Reading a mixed-charge helical site on prefoldin alpha with a nanobody

The target is the prefoldin subunit alpha from an unclassified Cenarchaeum; prefoldin is a chaperone that holds unfolded proteins. The site is a helical surface where acids (Asp15, Glu120, Asp123, Glu124) sit among bases (Arg11, Arg113, Arg128) and greasy patches (Leu18, Ile116, Ala127), with a loop at 131 to 134 alongside. A binder has to answer the charges without leaving the greasy parts uncovered. Residue numbers count straight along each chain, not by an antibody scheme.

Target: MSEDASLQYERMHLDKILAGINVQERGTRLDITTANNSIKSLTAIKNGESLSSIVALGGPVMAKASIQTDSTVLTAVGKGVIIEMDIETAINYLEKYLAEQNANLNKITSDQRTIINRMEAIDEYFARANMPKEPPPGN

Starting nanobody: DVQLVESGGGLVQPGGSLRLSCAASESIFRLSTMAWYRQGPGEQRELVAVINTGGKTRYADSVKGRFTISRDNAKNMVYLLMSNLRPEDTAVYYCNRIMYGPWGQGTQVTVSS

Backbone model:
């Protein structure tokens, strides 16, 4: 396999890898946003605010509901496990989860940068190799 | 599925200016070095200008100082501002990734008195 064919192969492979990493980034950012919103809601309940919600009853039908301020919550902690927690415990769980997700996001963005830099190096190689040049004057 | 649309070409007198536009799909534009190519009558398609994701540019010697490539990452758009046009710039202009892919229809630029 020629060196140029090898680089083209690598570039295509990196593009595919980057597409997957970009999906991970968007998912991780959504998880962070969702967790922050949950903490805000739980903090409001802890501070005595009344929260309203919409619950699905089936098909096209929904109902308004109120959240009890002195109750526990059910927290999905992964692998299909749901744990009943008091509000303070759920907030602490989510803060730990956020720390983990922010660390994961930092790794994801670092990997993206490395891949993008390699892709750009390959692109630069082909740009230099393929850019037309005028002949020198006189010969 | 249409992935690249070039526009902005036309007939212009020597010394004139044109601004070409390229609308690219997200799948083509995504984190890629983008380029303008041109193909003159009876000629092979040739690379004219490139712009990487960070905005660094490179130009063919024949267009340096006259052409400016730019990109708008928010809109998935690439542009080519052509100034001081010459008859030898007459060509169909195409945008694409530097590593090539499917080609659009191109946009005709004709420089004639």

In the starting model, binder Thr33 in CDR1 hydrogen-bonds to target Asp123, Thr53 in CDR2 hydrogen-bonds to Glu120, and Arg58 in CDR2 forms a salt bridge with Glu124. Binder Ile98 and Met99 in CDR3 cover nonpolar surface, while framework residues lie along the loop. Nothing here was measured: the structures are modelled, and each effect comes from comparing how a structure predictor scores the interfaces.

1. Variant one combines threonine 33 to alanine, tyrosine 59 to asparagine and isoleucine 98 to asparagine. Predicted binding is far weaker, so the starting design stays. Thr33 had bonded to target Asp123 and Ile98 had covered Asp123 and Ala127; Tyr59 (CDR2) only grazed Met131. The variant has no reliable modelled pose, so new contacts can't be read. Alanine can't make the side-chain hydrogen bond and asparagine is a poor match for a greasy contact, which may both contribute.

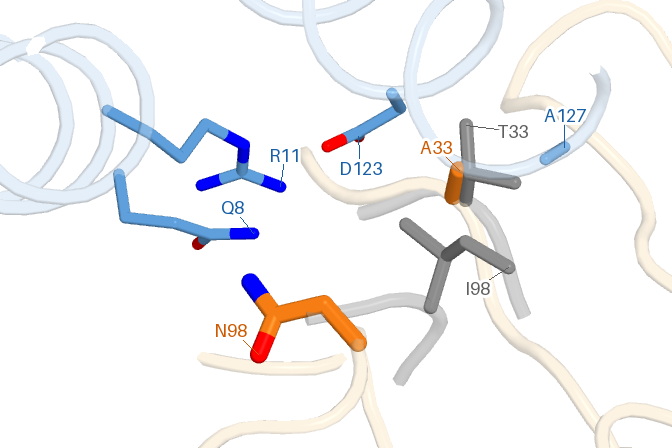
Binder isoleucine 98 to asparagine and threonine 33 to alanine, old side chains gray and new ones orange, with target Gln8, Arg11, Asp123 and Ala127 in blue. These views use one predicted model apiece and draw its polar contacts as dashes; the text follows the consensus of the predictions, so the two can differ.

2. Next come valine 50 to leucine, arginine 97 to asparagine and isoleucine 98 to threonine. Together they are predicted to be strongly damaging and are dropped. Val50 (CDR2) had packed against target Ala127 and Met131, Ile98 against Asp123 and Ala127, and Arg97 (CDR3) had sat at the edge of Asp15. The new placement is too uncertain to interpret. One plausible factor is that threonine is more polar than isoleucine, but the three replacements are not separated.

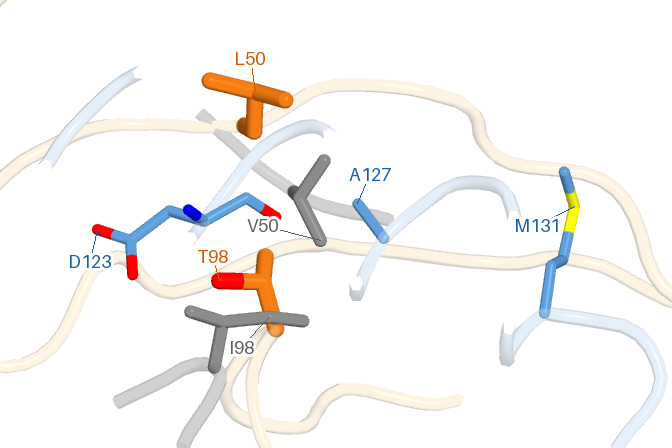
Binder isoleucine 98 to threonine and valine 50 to leucine, with target Asp123, Ala127 and Met131.

3. Here asparagine 52 and arginine 58, both in CDR2, each become histidine. The pair is computed to be unfavorable, and the best design so far is unchanged. Asn52 had little contact with target Glu120, whereas Arg58 paired with Glu124 and packed on Ala127, Arg128 and Met131. Histidine is shorter and often uncharged, so a weaker answer to Glu124 may be part of the loss; the model gives no dependable pose to check.

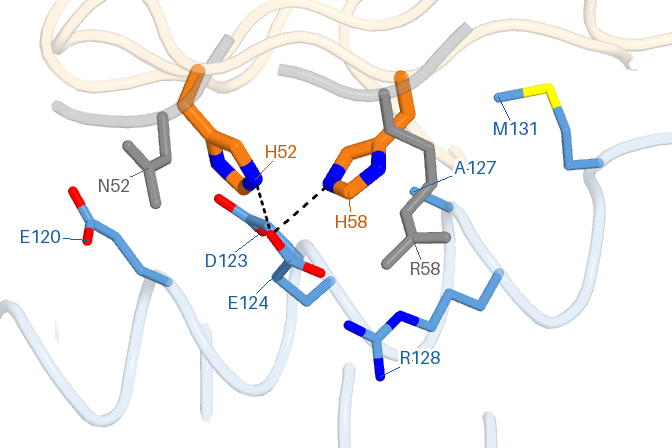
Binder arginine 58 to histidine and asparagine 52 to histidine, with target Glu120, Asp123, Glu124, Ala127, Arg128 and Met131.

4. This variant carries leucine 31 to alanine and arginine 97 to glutamine. Both are predicted to be tolerated, with binding about level, so neither is carried forward. Leu31 (CDR1) had packed on target Leu18 and Ile116; Ala31 instead has a backbone hydrogen bond to Arg11, and Thr33 gains one to Asp123. Gln97 makes no lasting contact, but Arg97 made little. The new backbone bonds may offset the lost greasy contact.

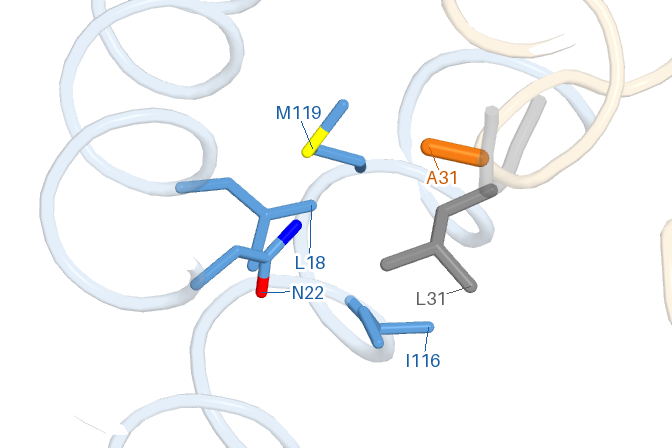
Binder leucine 31 to alanine, with target Leu18, Asn22, Ile116 and Met119.

5. Valine 50 to phenylalanine is paired with methionine 99 to histidine. Predicted binding is neither stronger nor weaker to any clear degree, and the best design so far stays. Phe50 keeps Val50's contacts with target Ala127 and Met131. His99 (CDR3) gives up Gln8 and Phe126, stays on Arg11 and hydrogen-bonds to Asp123, while Thr33 loses its own bond to Asp123. One polar contact may simply be traded for another.

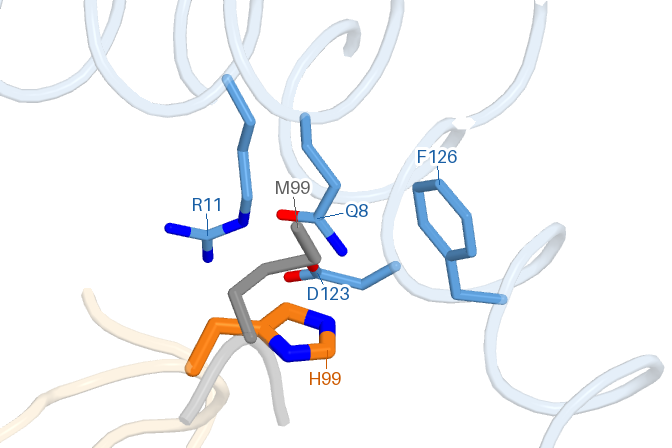
Binder methionine 99 to histidine, with target Gln8, Arg11, Asp123 and Phe126.

6. Two larger aromatics arrive together: threonine 53 to tyrosine and isoleucine 98 to tryptophan. The variant is predicted to impair binding and is set aside. Thr53 had hydrogen-bonded to target Glu120, and Ile98 had fitted against Asp123 and Ala127. With no trustworthy pose, a reason is only a guess, but the added bulk may not fit where smaller side chains did.

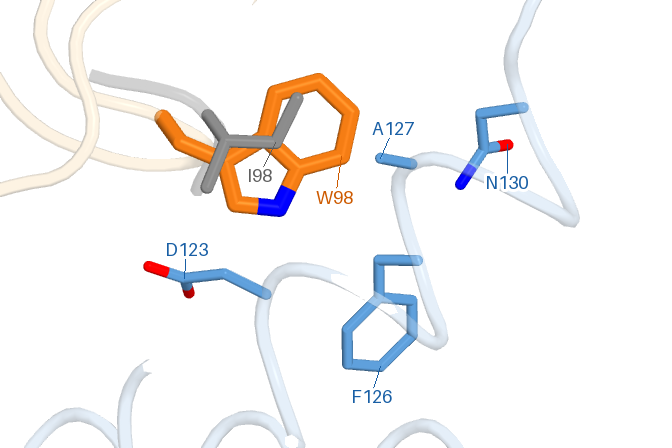
Binder isoleucine 98 to tryptophan, with target Asp123, Phe126, Ala127 and Asn130.

7. Threonine 33 to asparagine, threonine 53 to tryptophan and arginine 97 to lysine make up this variant, and the computed effect is heavily unfavorable. The starting design is still the one to beat. Both threonines had hydrogen-bonded to acids, Thr33 to target Asp123 and Thr53 to Glu120; Arg97 hardly met Asp15. Lysine preserves the positive charge, so charge loss can't be the explanation there. Size at 33 and 53 is a possible cause, though the modelled pose is unclear.

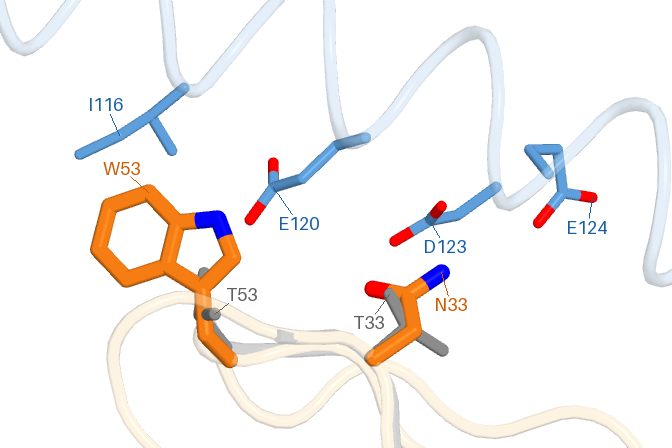
Binder threonine 53 to tryptophan and threonine 33 to asparagine, the variant laid onto the earlier design's pose, with target Ile116, Glu120, Asp123 and Glu124.

8. The replacements are threonine 33 to leucine, threonine 53 to asparagine and tyrosine 59 to tryptophan. Predicted binding drops sharply, and none is kept. Leucine cannot replace the side-chain hydrogen bond from Thr33 to target Asp123, a likely contributor. Asn53 remains polar, as Thr53 was beside Glu120, and Tyr59 had only slight contact with Met131. Again the pose is unsettled, and the shares of blame are unknown.

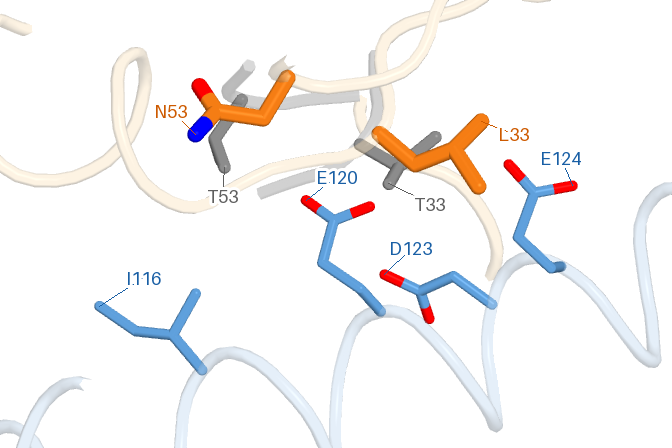
Binder threonine 33 to leucine and threonine 53 to asparagine, with target Ile116, Glu120, Asp123 and Glu124.

9. Threonine 33 to isoleucine, asparagine 52 to glutamine and tyrosine 100 to tryptophan are tried as a set, which is predicted to be severely damaging. The best design so far stands. Isoleucine is close to threonine in size but lacks its hydroxyl, so losing the bond to target Asp123 may matter. Asn52 had little contact with Glu120 and Tyr100 (CDR3) had no lasting one. The new contacts can't be resolved.

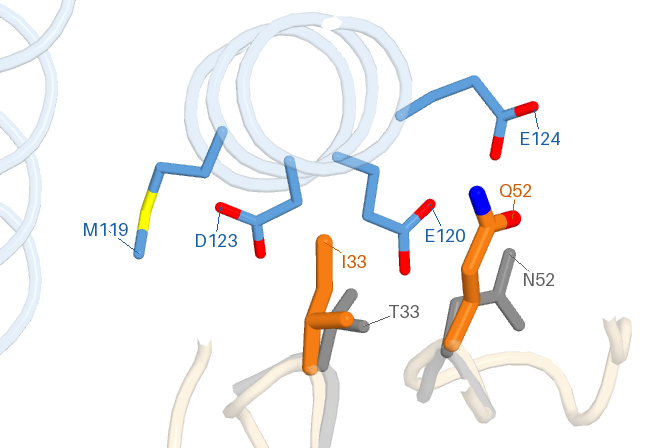
Binder threonine 33 to isoleucine and asparagine 52 to glutamine, the variant laid onto the earlier design's pose, with target Met119, Glu120, Asp123 and Glu124.

10. This one joins threonine 33 to serine, valine 50 to proline and arginine 58 to alanine. It is predicted to impair binding, so the starting residues remain. Serine keeps a hydroxyl near target Asp123, but alanine removes the charge that Arg58 offered Glu124, and proline restricts the backbone where Val50 had met Ala127 and Met131. Either of those last two could be costly; without a firm pose, the variant doesn't say which.

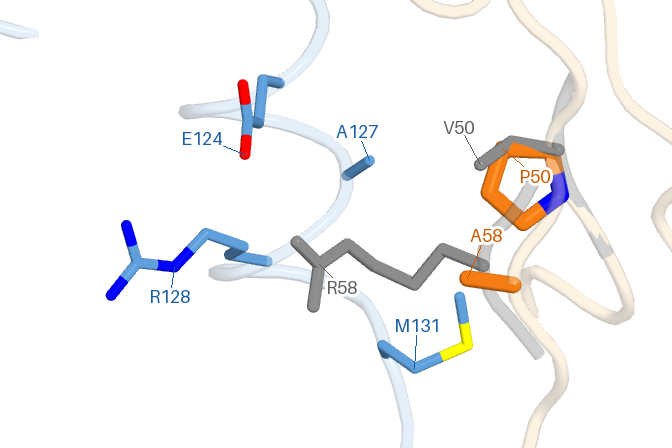
Binder arginine 58 to alanine and valine 50 to proline, with target Glu124, Ala127, Arg128 and Met131.

11. Arginine 30 to leucine, glycine 54 to arginine and arginine 58 to glutamine go in together. The trio is predicted to improve binding, and all three are carried forward. Arg54 (CDR2) now forms a salt bridge with target Glu120 and a hydrogen bond to Asn117, where Gly54 had no side chain to offer. Gln58 gives up the salt bridge but still hydrogen-bonds to Glu124, and no longer sets a positive charge near Arg128. Position 30 (CDR1) has no lasting contact before or after. The new charge pairing probably helps, though credit can't be divided.

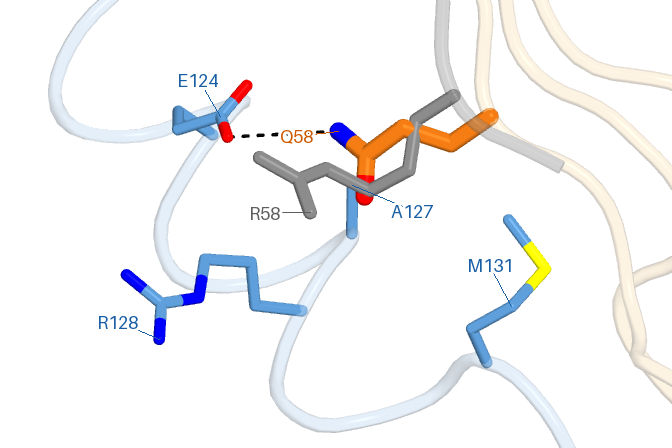
Binder arginine 58 to glutamine, with target Glu124, Ala127, Arg128 and Met131.

12. On that new background, serine 32 to glycine and threonine 33 to serine are computed to be favorable, and both are kept. Ser33 retains the contacts of Thr33 with target Asp123, including side-chain and backbone hydrogen bonds. Gly32 touches the target only lightly, as Ser32 did. Elsewhere in CDR1, Phe29 now packs on Ile116 and Leu30 on Leu18 and Asn22, while Leu31 leaves Leu18. Smaller residues may let the loop settle closer, but the two replacements are not isolated.

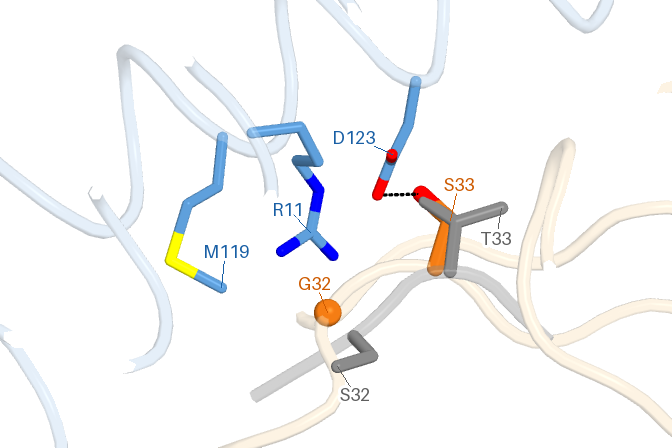
Binder threonine 33 to serine and serine 32 to glycine, with target Arg11, Met119 and Asp123.

13. Arginine 54 to lysine is tested with glutamine 58 to arginine, a return to the original residue. The pair is predicted to be tolerated, with no clear gain, so Arg54 and Gln58 stay. Lys54 keeps the salt bridge with target Glu120 and the hydrogen bond to Asn117. Arg58 regains its salt bridge with Glu124 but also sits near like-charged Arg128, which may cancel the benefit.

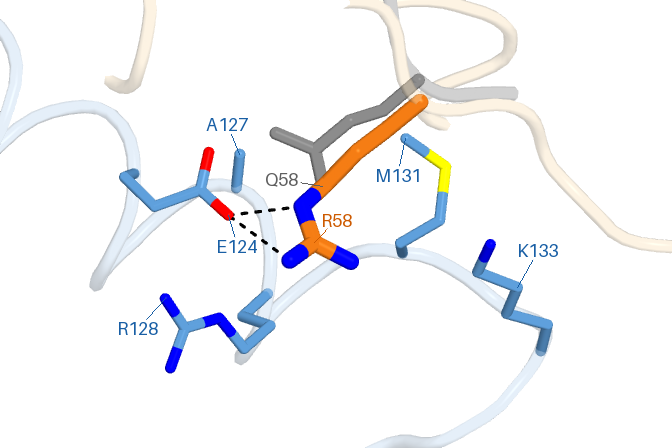
Binder glutamine 58 to arginine, with target Glu124, Ala127, Arg128, Met131 and Lys133.

14. Arginine 54 to lysine returns, this time with isoleucine 98 to glycine. Predicted binding is weaker, and neither is adopted. Lys54 again holds target Glu120 and Asn117. Gly98 has no lasting contact, where Ile98 had packed on Asp123 and Phe126, and several CDR1 contacts disappear too. The missing greasy side chain is the likelier cause, though the variant changes both positions.

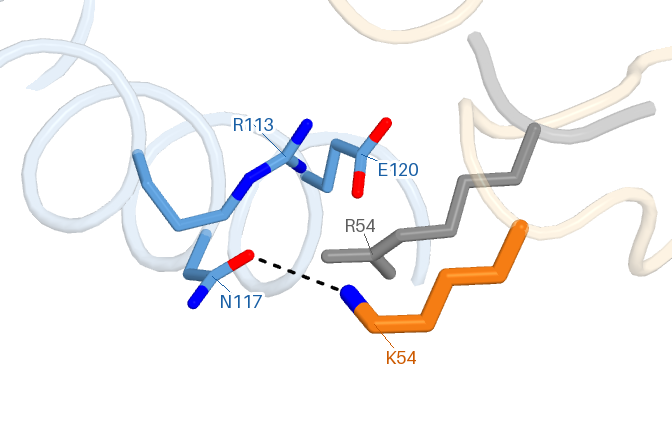
Binder arginine 54 to lysine, with target Arg113, Asn117 and Glu120.

15. Serine 33 to tyrosine and arginine 97 to histidine are predicted to be very damaging as a pair, and the best design so far holds. Tyr33 spreads over target Glu120, Asp123, Glu124 and Ala127 and hydrogen-bonds to Glu124, but the bonds to Asp123 are gone. His97 loses Arg97's salt bridge with Asp15. Phe29 and Leu30 also lose their packing, so the bulky ring may be pushing CDR1 away.

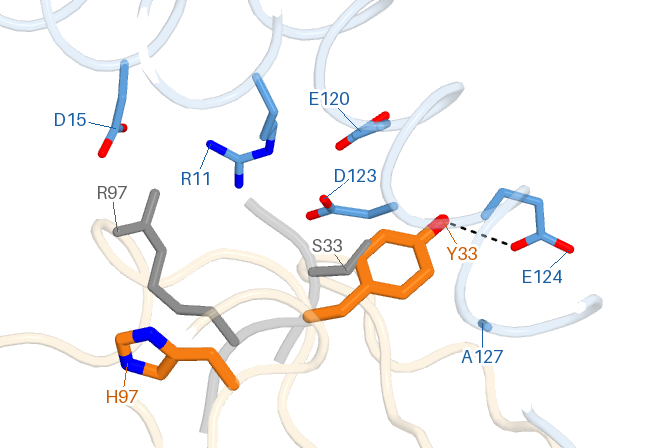
Binder serine 33 to tyrosine and arginine 97 to histidine, with target Arg11, Asp15, Glu120, Asp123, Glu124 and Ala127.

16. With asparagine 52 to histidine and arginine 97 to lysine, predicted binding is about unchanged, and neither is carried forward. His52 packs on target Glu120 and Glu124, where Asn52 met only Glu120. Lys97 loses the salt bridge with Asp15, and Thr53 loses its contacts with Glu120. Wider contact from His52 may make up for some of this, but the contacts alone don't settle why the result is level.

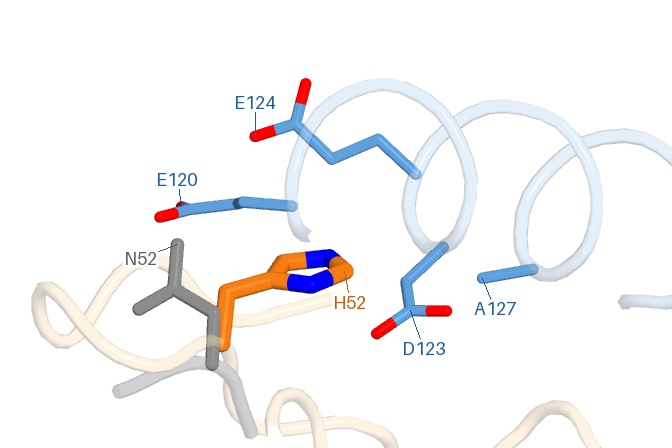
Binder asparagine 52 to histidine, with target Glu120, Asp123, Glu124 and Ala127.

17. Phenylalanine 29 to tyrosine and threonine 53 to asparagine are predicted to be advantageous together, and both are kept. Tyr29 packs on target Ile116 just as Phe29 did. Asn53 repeats the backbone and side-chain hydrogen bonds of Thr53 to Glu120, along with its packing. The only listed change is a loss, Val50 leaving Met131, so the contacts don't explain the gain.

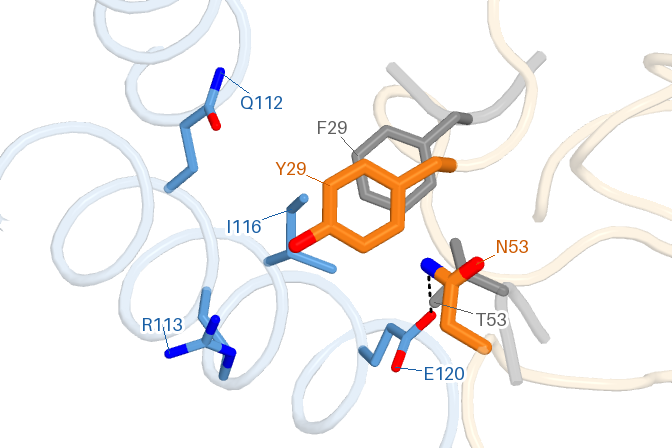
Binder threonine 53 to asparagine and phenylalanine 29 to tyrosine, with target Gln112, Arg113, Ile116 and Glu120.

The overall best is this last variant, and its predicted binding is much stronger than that of the starting nanobody. It differs by Tyr29, Leu30, Gly32, Ser33, Asn53, Arg54 and Gln58.

Final design: DVQLVESGGGLVQPGGSLRLSCAASESIYLLGSMAWYRQGPGEQRELVAVINNRGKTQYADSVKGRFTISRDNAKNMVYLLMSNLRPEDTAVYYCNRIMYGPWGQGTQVTVSS

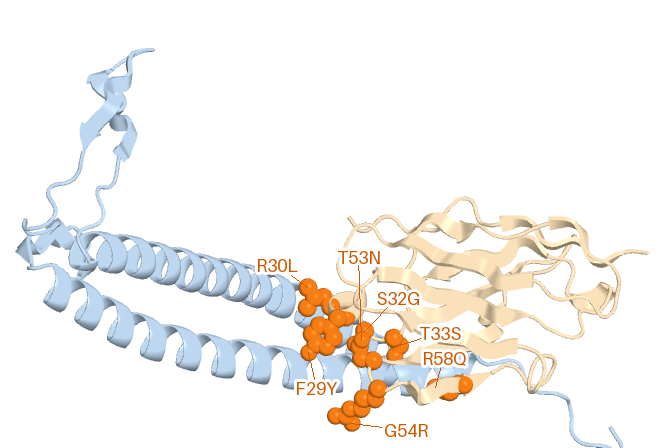
The whole final complex, target pale blue and binder pale orange, with the side chains that differ from the start as orange spheres.

What does this target want from a binder? The predictions favor a small hydroxyl residue at binder position 33, facing target Asp123: threonine and serine both work there, while every variant with alanine, asparagine, leucine, isoleucine or tyrosine scores worse, always alongside other changes. Position 98 favors isoleucine against Asp123 and its nonpolar neighbors; asparagine, threonine, tryptophan and glycine all appear in weaker variants, again never alone. Position 54 suits a long, positively charged side chain near Glu120 and Asn117, and lysine looks about as good as arginine. At 53, a small polar residue beside Glu120 is favored; asparagine fails in one combination and succeeds in another, while the variants with tyrosine or tryptophan both lose.

Other positions are more forgiving. Position 58 accepts glutamine or arginine near Glu124, but histidine and alanine occur only in losing sets. Position 97 tolerates glutamine or lysine in some company, so its salt bridge with Asp15 doesn't look essential. In CDR1, nonpolar contact with Leu18 and Ile116 accompanies the better designs, and the framework contacts with the loop at 131 to 134 are worth preserving. The main things to avoid are bulk at 33 and 53, loss of the hydroxyl at 33, and polar or missing side chains at 98.